The target is a predicted sulfurylase small subunit from Bacillota, assigned to molybdopterin cytosine dinucleotide biosynthesis. The site spans its N-terminal helix and the face of a neighbouring sheet, where hydrophobic side chains lie among polar and charged ones.

Target sequence: MDRLILQRVCELQAKGEPFALITILSTKGSTPRKAGAVMLMERIGRTVGTIGGGCGEAEVKQRALLAMDEQTSCIHRVNMVNDVAAEEGMVCGGSMEVFIQVFAGFPCQ

The binder is a 66-residue minibinder with three helices.

Starting sequence: MSEEEKKIFLKLFKLIIENPKEAKEFFEKNEDDIEEYLKKYIKDKEIYKVVLKILMDAVEELIKEQ

Predicted complex (target, then binder):
Amino acid sequence: MDRLILQRVCELQAKGEPFALITILSTKGSTPRKAGAVMLMERIGRTVGTIGGGCGEAEVKQRALLAMDEQTSCIHRVNMVNDVAAEEGMVCGGSMEVFIQVFAGFPCQ
Amino acid sequence: MSEEEKKIFLKLFKLIIENPKEAKEFFEKNEDDIEEYLKKYIKDKEIYKVVLKILMDAVEELIKEQ
Repeated sequence: MDRLILQRVCELQAKGEPFALITILSTKGSTPRKAGAVMLMERIGRTVGTIGGGCGEAEVKQRALLAMDEQTSCIHRVNMVNDVAAEEGMVCGGSMEVFIQVFAGFPCQ
Repeated sequence: MSEEEKKIFLKLFKLIIENPKEAKEFFEKNEDDIEEYLKKYIKDKEIYKVVLKILMDAVEELIKEQ
């Protein structure tokens, strides 16, 4: 887990602001990142770290925003039928399973 | 309430930055509580054990980098 992610988590916690931690649990095929990669996502859409970029990461970001609105952690599976493997009709689409862990902010009281 | 369980993760994250060796001890002492929290969201035992392993490996990696 990247030190920058941990530093931001502590800042958000101190402010009582919501965020999500996205962790790769497993991968199949060719993936840009391996299991154990972590990305932090803030409710405003800002991220720290990456789970590999591209359409797969964009899909996970959308799911994470929804998860934060629902205040429910979840597991999400994404197939990365990727931009690189399609160029020769060679489909080396990877997939990954991620845990989206939601940390709701404290209520204002 | 789940507020106390959520605080376990947040305290772990803070300890990892401030004192990774103490974070390891805290994780080991509170592993059962962390597992109970994960079970609320992750029904598959094999999956929440992977999350526990990922957390352990992160703590150990940061200890090695200190």

All structures and binding outcomes here come from computational prediction, and none is measured. Each mutant is made from and compared with the baseline, the best design so far.

## Mutant 1: F13Y+L38F

Binder F13, in helix 1, rests against target L6, V9, L21 and F103, while binder L38, in helix 2, meets target F99. The double mutant is predicted to bind more weakly and has no reliable placement on the target. A hydroxyl among hydrophobic groups may be costly, or the new ring at 38 may crowd the sheet; the two effects cannot be separated.

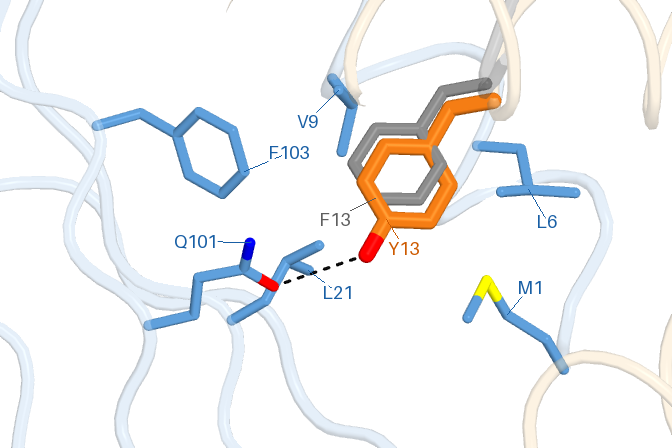
F13Y near target L6, V9, L21 and F103, with the old side chain gray, the new one orange and target residues blue. The close-ups each come from a single predicted structure, whose polar contacts are dashed; the description keeps to bonds found in a majority of the models.

## Mutant 2: A58L

Binder A58, in helix 3, only grazes target M1. Predicted affinity falls with leucine. The binding geometry becomes uncertain, so contacts offer no explanation, though there may be too little room for a larger side chain.

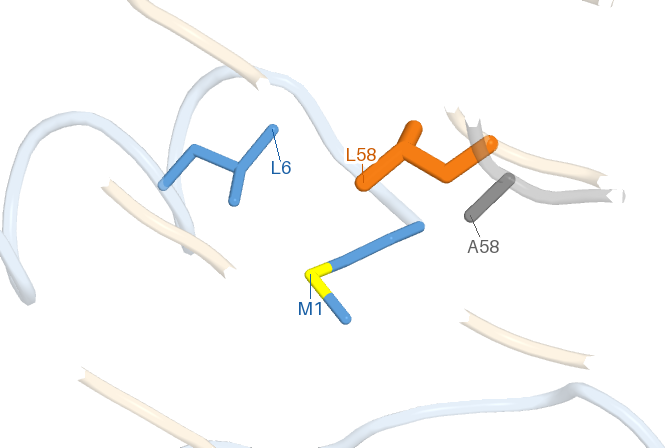
A58L overlaid on the baseline pose, beside target M1 and L6.

## Mutant 3: L10A+F13N+I54M

In helix 1, binder L10 contacts target Q13 and F103, and binder F13 covers the adjoining hydrophobic patch. Binder I54, in helix 3, lies against target T23 and G36. The modelled interface deteriorates, leaving no dependable bound arrangement. Alanine and asparagine remove much of helix 1's nonpolar surface, a plausible cause, although the methionine may also contribute.

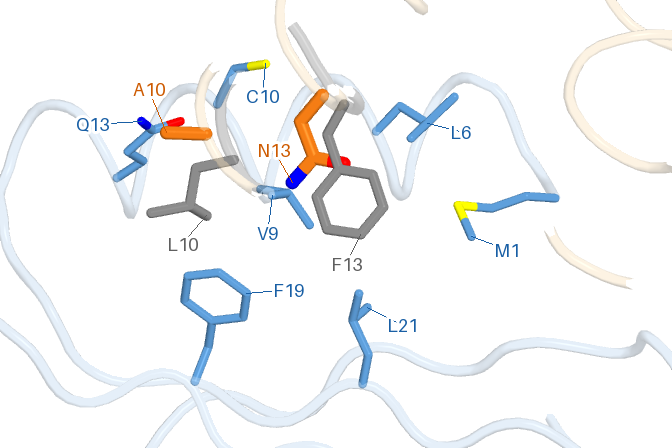
F13N and L10A superimposed on the baseline pose, with target L6, V9, Q13, F19 and L21.

## Mutant 4: Y37F

Binder Y37, in helix 2, makes marginal contact with target S73 and Q101. Removing its hydroxyl is predicted to diminish binding, and the binder's position becomes unclear. The hydroxyl may suit these polar neighbours, but such light contacts do little to explain the result.

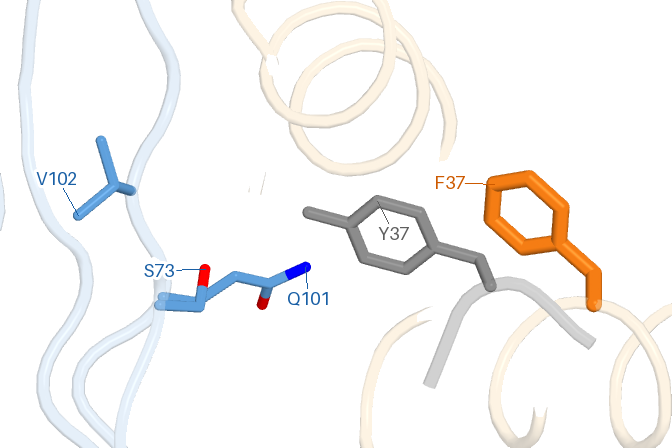
Y37F laid onto the baseline pose, near target S73, Q101 and V102.

## Mutant 5: L10F+I47L+A58L

Binder L10 touches target Q13 and F103. In helix 3, binder I47 meets target L25, and binder A58 skims target M1. This combination is predicted to bind more weakly, with no trustworthy pose to inspect. A58L is unfavourable alone and may be responsible again, so the other two mutations cannot be judged.

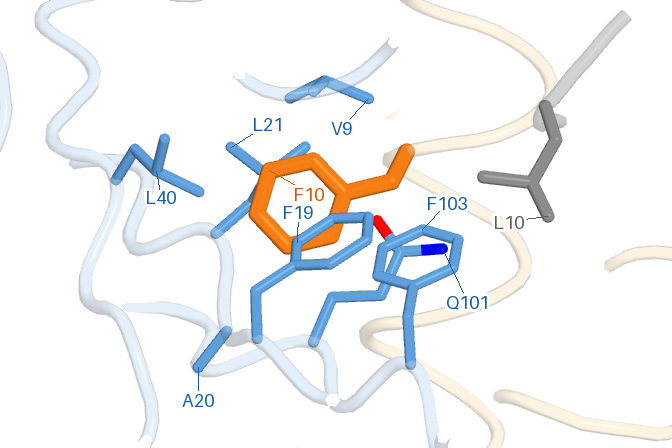
L10F overlaid on the baseline pose, among target V9, F19, L21 and F103.

## Mutant 6: L10Q

Glutamine replaces binder L10, the helix 1 residue lying against target Q13 and F103. Predicted affinity falls, and the binder cannot be placed with confidence. A polar amide is probably a poor substitute for leucine's hydrocarbon surface beside the target's aromatic ring.

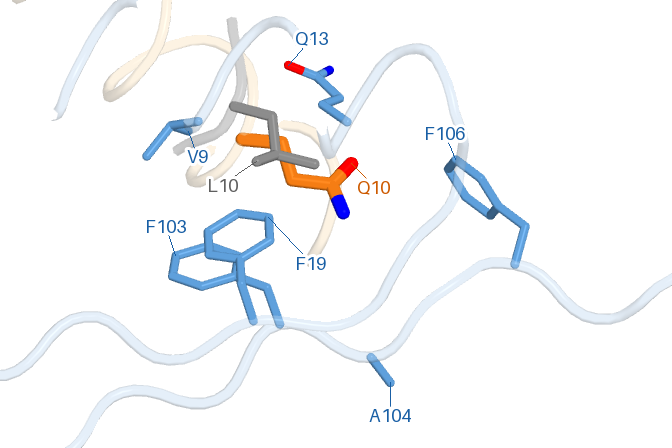
L10Q superimposed on the baseline pose, near target Q13, F19 and F103.

## Mutant 7: V51L

Binder V51, in helix 3, contacts target F99. Leucine leaves predicted affinity about the same, so the starting design remains the baseline. The longer side chain also reaches target T23 and L25, but binder V50 loses its contact with target L25. Packing seems to be redistributed with little net gain.

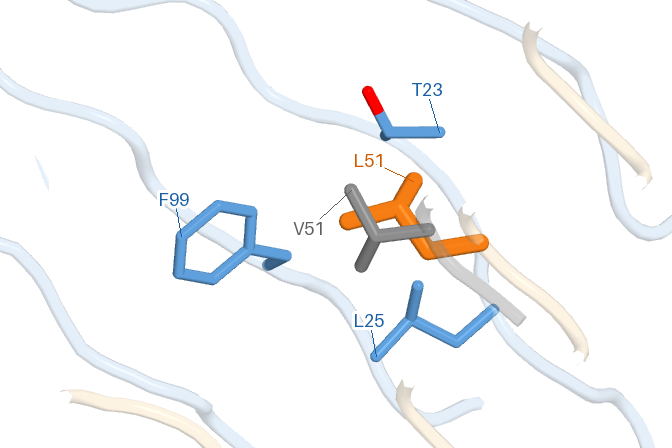
V51L with target T23, L25 and F99.

## Mutant 8: K6Q

Binder K6, early in helix 1, only brushes target F103 and A104. Glutamine is predicted to boost binding greatly, and this mutant becomes the baseline.

Binder Q6 lies against target F103 and hydrogen bonds to the backbone of target A104. Elsewhere, binder Y37 gains target F99 and binder I42 gains target L25, while binder V50 and I54 lose target L25 and T23, respectively. A neutral amide can both donate and accept hydrogen bonds, which suits exposed backbone and may anchor this end of the helix.

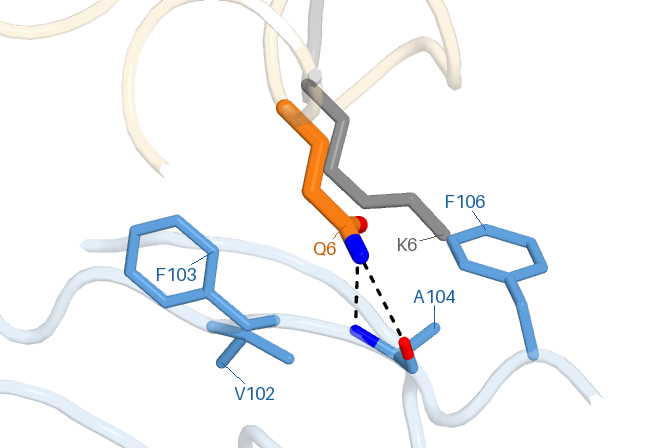
K6Q beside target V102, F103, A104 and F106.

## Mutant 9: I17V+Y37F+I47K

Binder I17, in helix 1, contacts target L6 and Q7. Binder Y37 now hydrogen bonds to target S73 and rests on target F99 and Q101, while binder I47 meets target L25. Predicted affinity rises sharply, and all three mutations enter the baseline.

Binder V17 touches target L6 and C10. Binder F37 keeps the ring contacts without the hydrogen bond. Binder K47 still lies along target L25 and adds a salt bridge to target E97, despite the like charge of target R77 nearby. Binder I54 gains target V38 and binder L62 gains target R3, while binder M1, I16 and I42 lose target Q101, L6 and I75, respectively.

The salt bridge is an appealing explanation, since lysine offers a nonpolar stem as well as a charged tip, but no mutant isolates it. Y37F, unfavourable alone in the starting design, may be helpful here or simply outweighed.

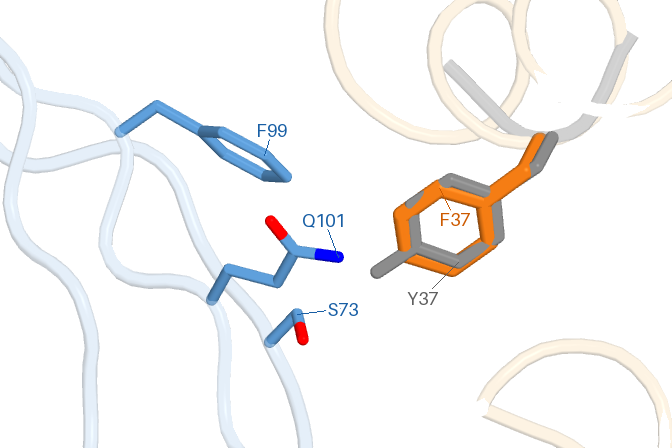
Y37F with target S73, F99 and Q101.

## Mutant 10: I54R

Binder I54, in helix 3, now sits against target M1, G36 and V38. With arginine, predicted binding is essentially unchanged, and the baseline stays. Binder R54 touches target G36 and hydrogen bonds to its backbone, but gives up the other contacts. Binder I16 picks up target L6, and binder V50 picks up target A35. These gains may roughly offset the lost packing.

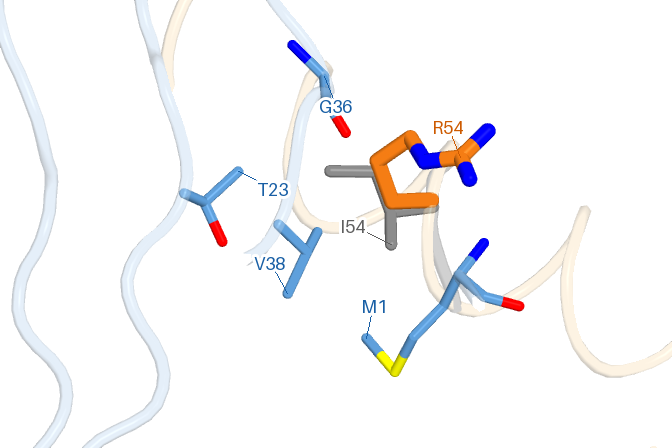
I54R near target M1, T23, G36 and V38.

## Mutant 11: F9K

Binder F9, in helix 1, lays its ring against target Q101 and F103. The lysine mutant is predicted to bind far more weakly. It touches the same residues, so contact partners alone do not explain the drop. A flexible, charged chain probably fits this surface less well than a flat ring and is costly to shield from water.

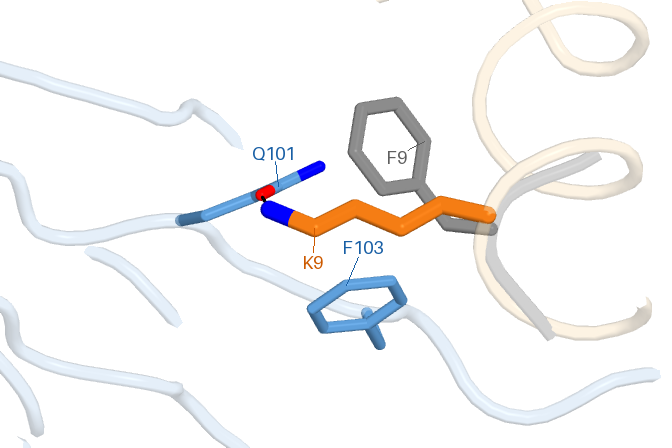
F9K beside target Q101 and F103.

## Mutant 12: F9H

Histidine takes the place of binder F9 against target Q101 and F103. The modelled interface deteriorates. Binder H9 hydrogen bonds to target Q101 and still meets target F103, and binder K47 is no longer close to target R77. Those changes apparently fail to compensate for a smaller, more polar ring.

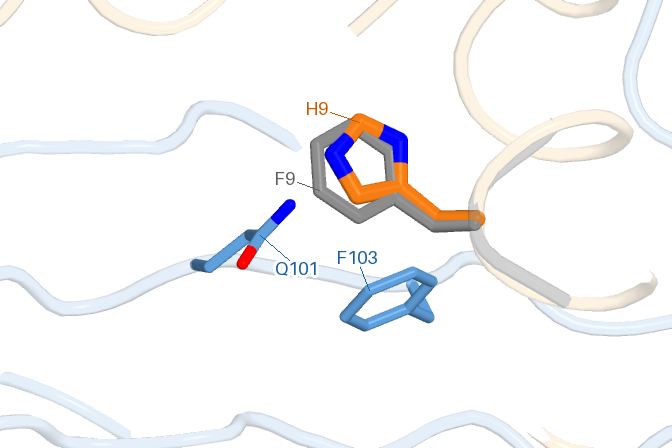
F9H with target Q101 and F103.

## Mutant 13: F9Y+F13E+V50Q

Binder F9 contacts target Q101 and F103, and binder F13 covers target L6, V9, L21 and F103. Binder V50, in helix 3, only skirts target T23, I24, L25, A35 and G36. Predicted affinity falls steeply, and no credible bound geometry emerges. Placing glutamate's charge in a hydrophobic patch is the likeliest cause, though the mutations are not tested separately.

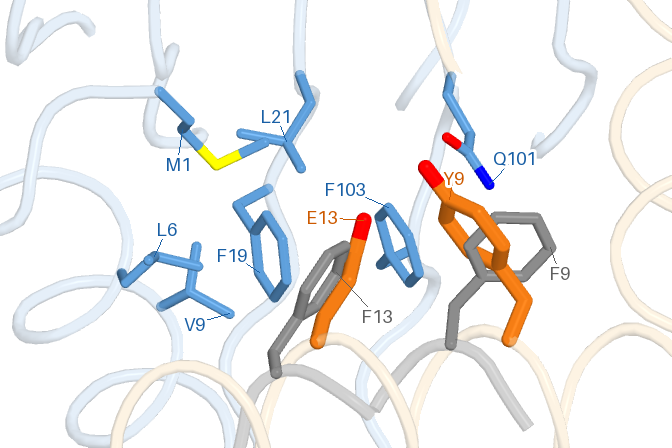
F13E and F9Y overlaid on the baseline pose, with target L6, V9, L21, Q101 and F103.

## Mutant 14: F9Q

Glutamine replaces the binder F9 ring that rests on target Q101 and F103. The mutation is predicted to diminish binding. Binder Q9 hydrogen bonds to target Q101 but loses the ring's packing, and binder Q6 shifts its backbone hydrogen bond from target A104 to V102. As with histidine, a polar contact seems to be worth less here than a broad nonpolar face.

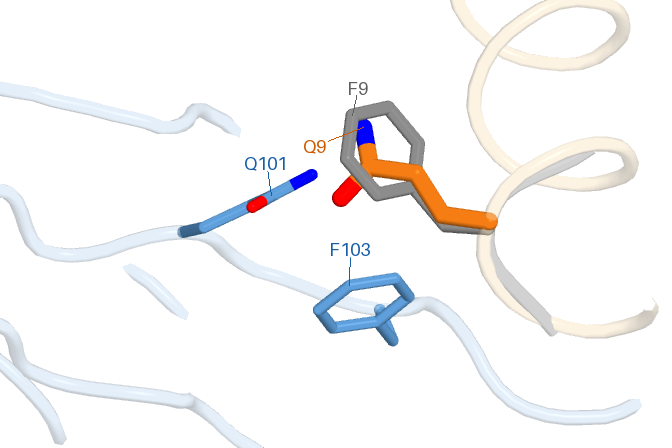
F9Q next to target Q101 and F103.

## Mutant 15: S2D+L62M

Binder S2, in the N-terminal loop, has no lasting contact with the target, while binder L62, late in helix 3, leans on target R3. This mutant is predicted to bind more tightly and becomes the baseline. Binder D2 stays free of the target and binder M62 still meets target R3, so the contacts do not explain the gain. Aspartate may stabilize the start of helix 1, or methionine may fit the arginine stem better.

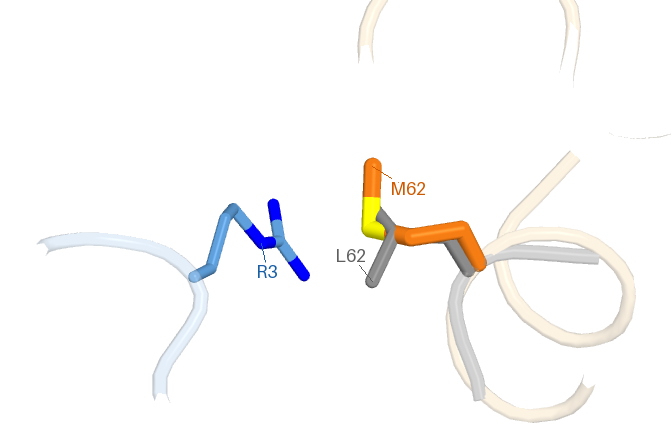
L62M beside target R3.

## Mutant 16: I42M

Binder I42, in the loop between helices 2 and 3, contacts target L25 and F99. Predicted affinity holds steady with methionine, which is not carried forward. Binder M42 keeps the same partners, and binder Y41 gains target I75. Either hydrophobic side chain seems able to cover this part of the sheet.

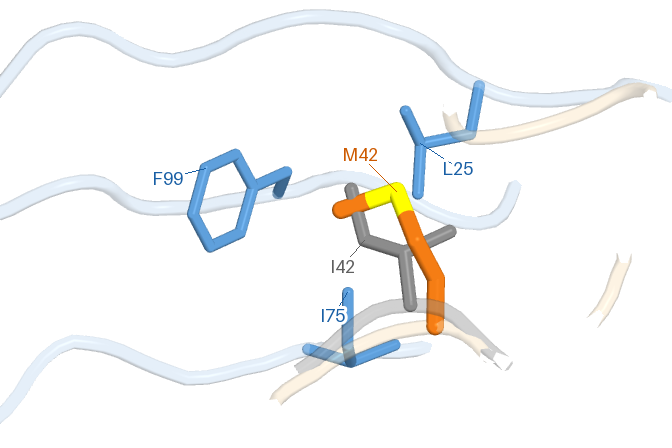
I42M with target L25, I75 and F99.

## Mutant 17: M62W

Binder M62 lies against target R3. Tryptophan makes no appreciable difference to predicted binding, and the baseline keeps methionine. Binder W62 reaches target Q7 as well as R3, while binder I16 gains target L6 and binder E65 gains packing against target R3. Extra contact may count for little at this probably exposed edge.

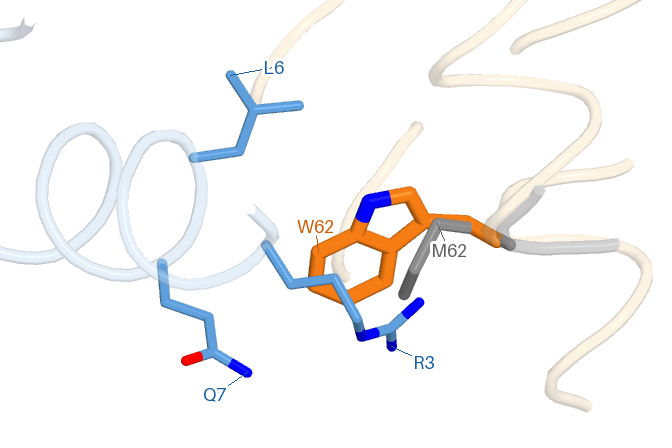
M62W near target R3, L6 and Q7.

## Mutant 18: M1S

The binder's own M1, in its N-terminal loop, makes only glancing contact with target Q71, S73, V102 and F103. The modelled interface improves with serine, which joins the baseline. Binder S1 has no persistent target contact, but binder Q6 adds a hydrogen bond to the backbone of target V102. The benefit may be indirect, with a smaller terminal residue letting the glutamine settle against the strand.

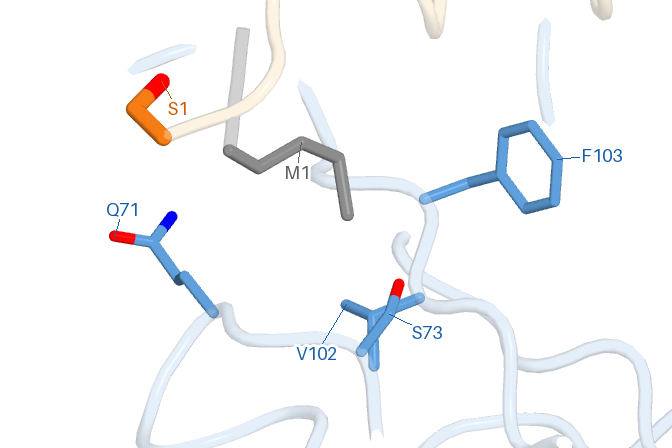
M1S with target Q71, S73, V102 and F103.

## Mutant 19: F9Y+K47Y

Binder F9 rests on target Q101 and F103, while binder K47 contacts target L25 and forms a salt bridge with target E97. Predicted affinity falls, and the baseline stands.

Binder Y9 keeps the same partners. Binder Y47 lies against target L25, S26 and E97 and hydrogen bonds to S26 and E97, but the salt bridge is gone. Binder I16 and I42 regain target L6 and I75, respectively, and binder F37 loses target Q101. The cost could come from the lost charge pair, the added hydroxyl at position 9, or both.

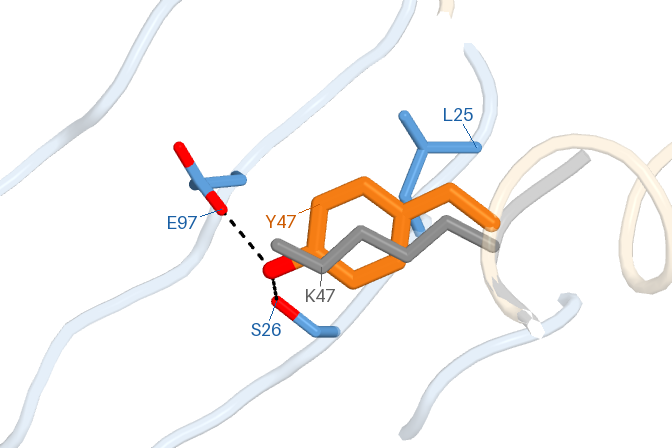
K47Y beside target L25, S26 and E97.

## The resulting design

The best design is mutant 18, which carries M1S+S2D+K6Q+I17V+Y37F+I47K+L62M. It is predicted to bind far more tightly than the starting design, and its interface is modelled with confidence.

Final sequence: SDEEEQKIFLKLFKLIVENPKEAKEFFEKNEDDIEEFLKKYIKDKEKYKVVLKILMDAVEEMIKEQ

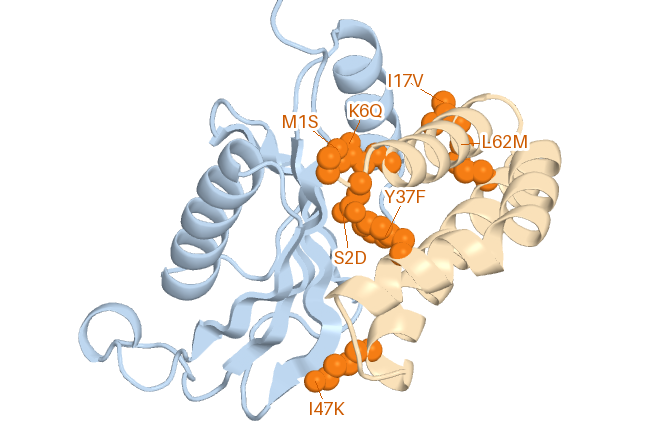
The whole final complex, with the target pale blue, the binder pale orange and side chains that differ from the start as orange spheres.

## What this target wants

The predictions favor a hydrophobic face on binder helix 1, with F9, L10 and F13 gathered around target F103, and binder V17 against target L6 and C10. Phenylalanine outperforms every single replacement tried at position 9. Beside this cluster, glutamine at binder position 6 bonds to the backbone of target V102 and A104, and it gives the largest predicted gain of any lone mutation.

Across the sheet, binder F37, L38, Y41 and I42 supply aromatic and aliphatic cover for target F99, and binder I54 reaches target M1, G36 and V38. The favored design also pairs charges, binder K47 with target E97 and binder E65 with target R3, though neither pair is tested alone. Serine is preferred to methionine at binder position 1, while positions 42, 51, 54 and 62 each accept an alternative with little predicted change.

The predictions argue against charged or polar replacements at binder positions 9 and 10 and, on the evidence of combined mutations only, at 13. They also disfavor leucine's bulk at 58. Added hydrogen bonds appear most useful where they leave the hydrophobic packing intact.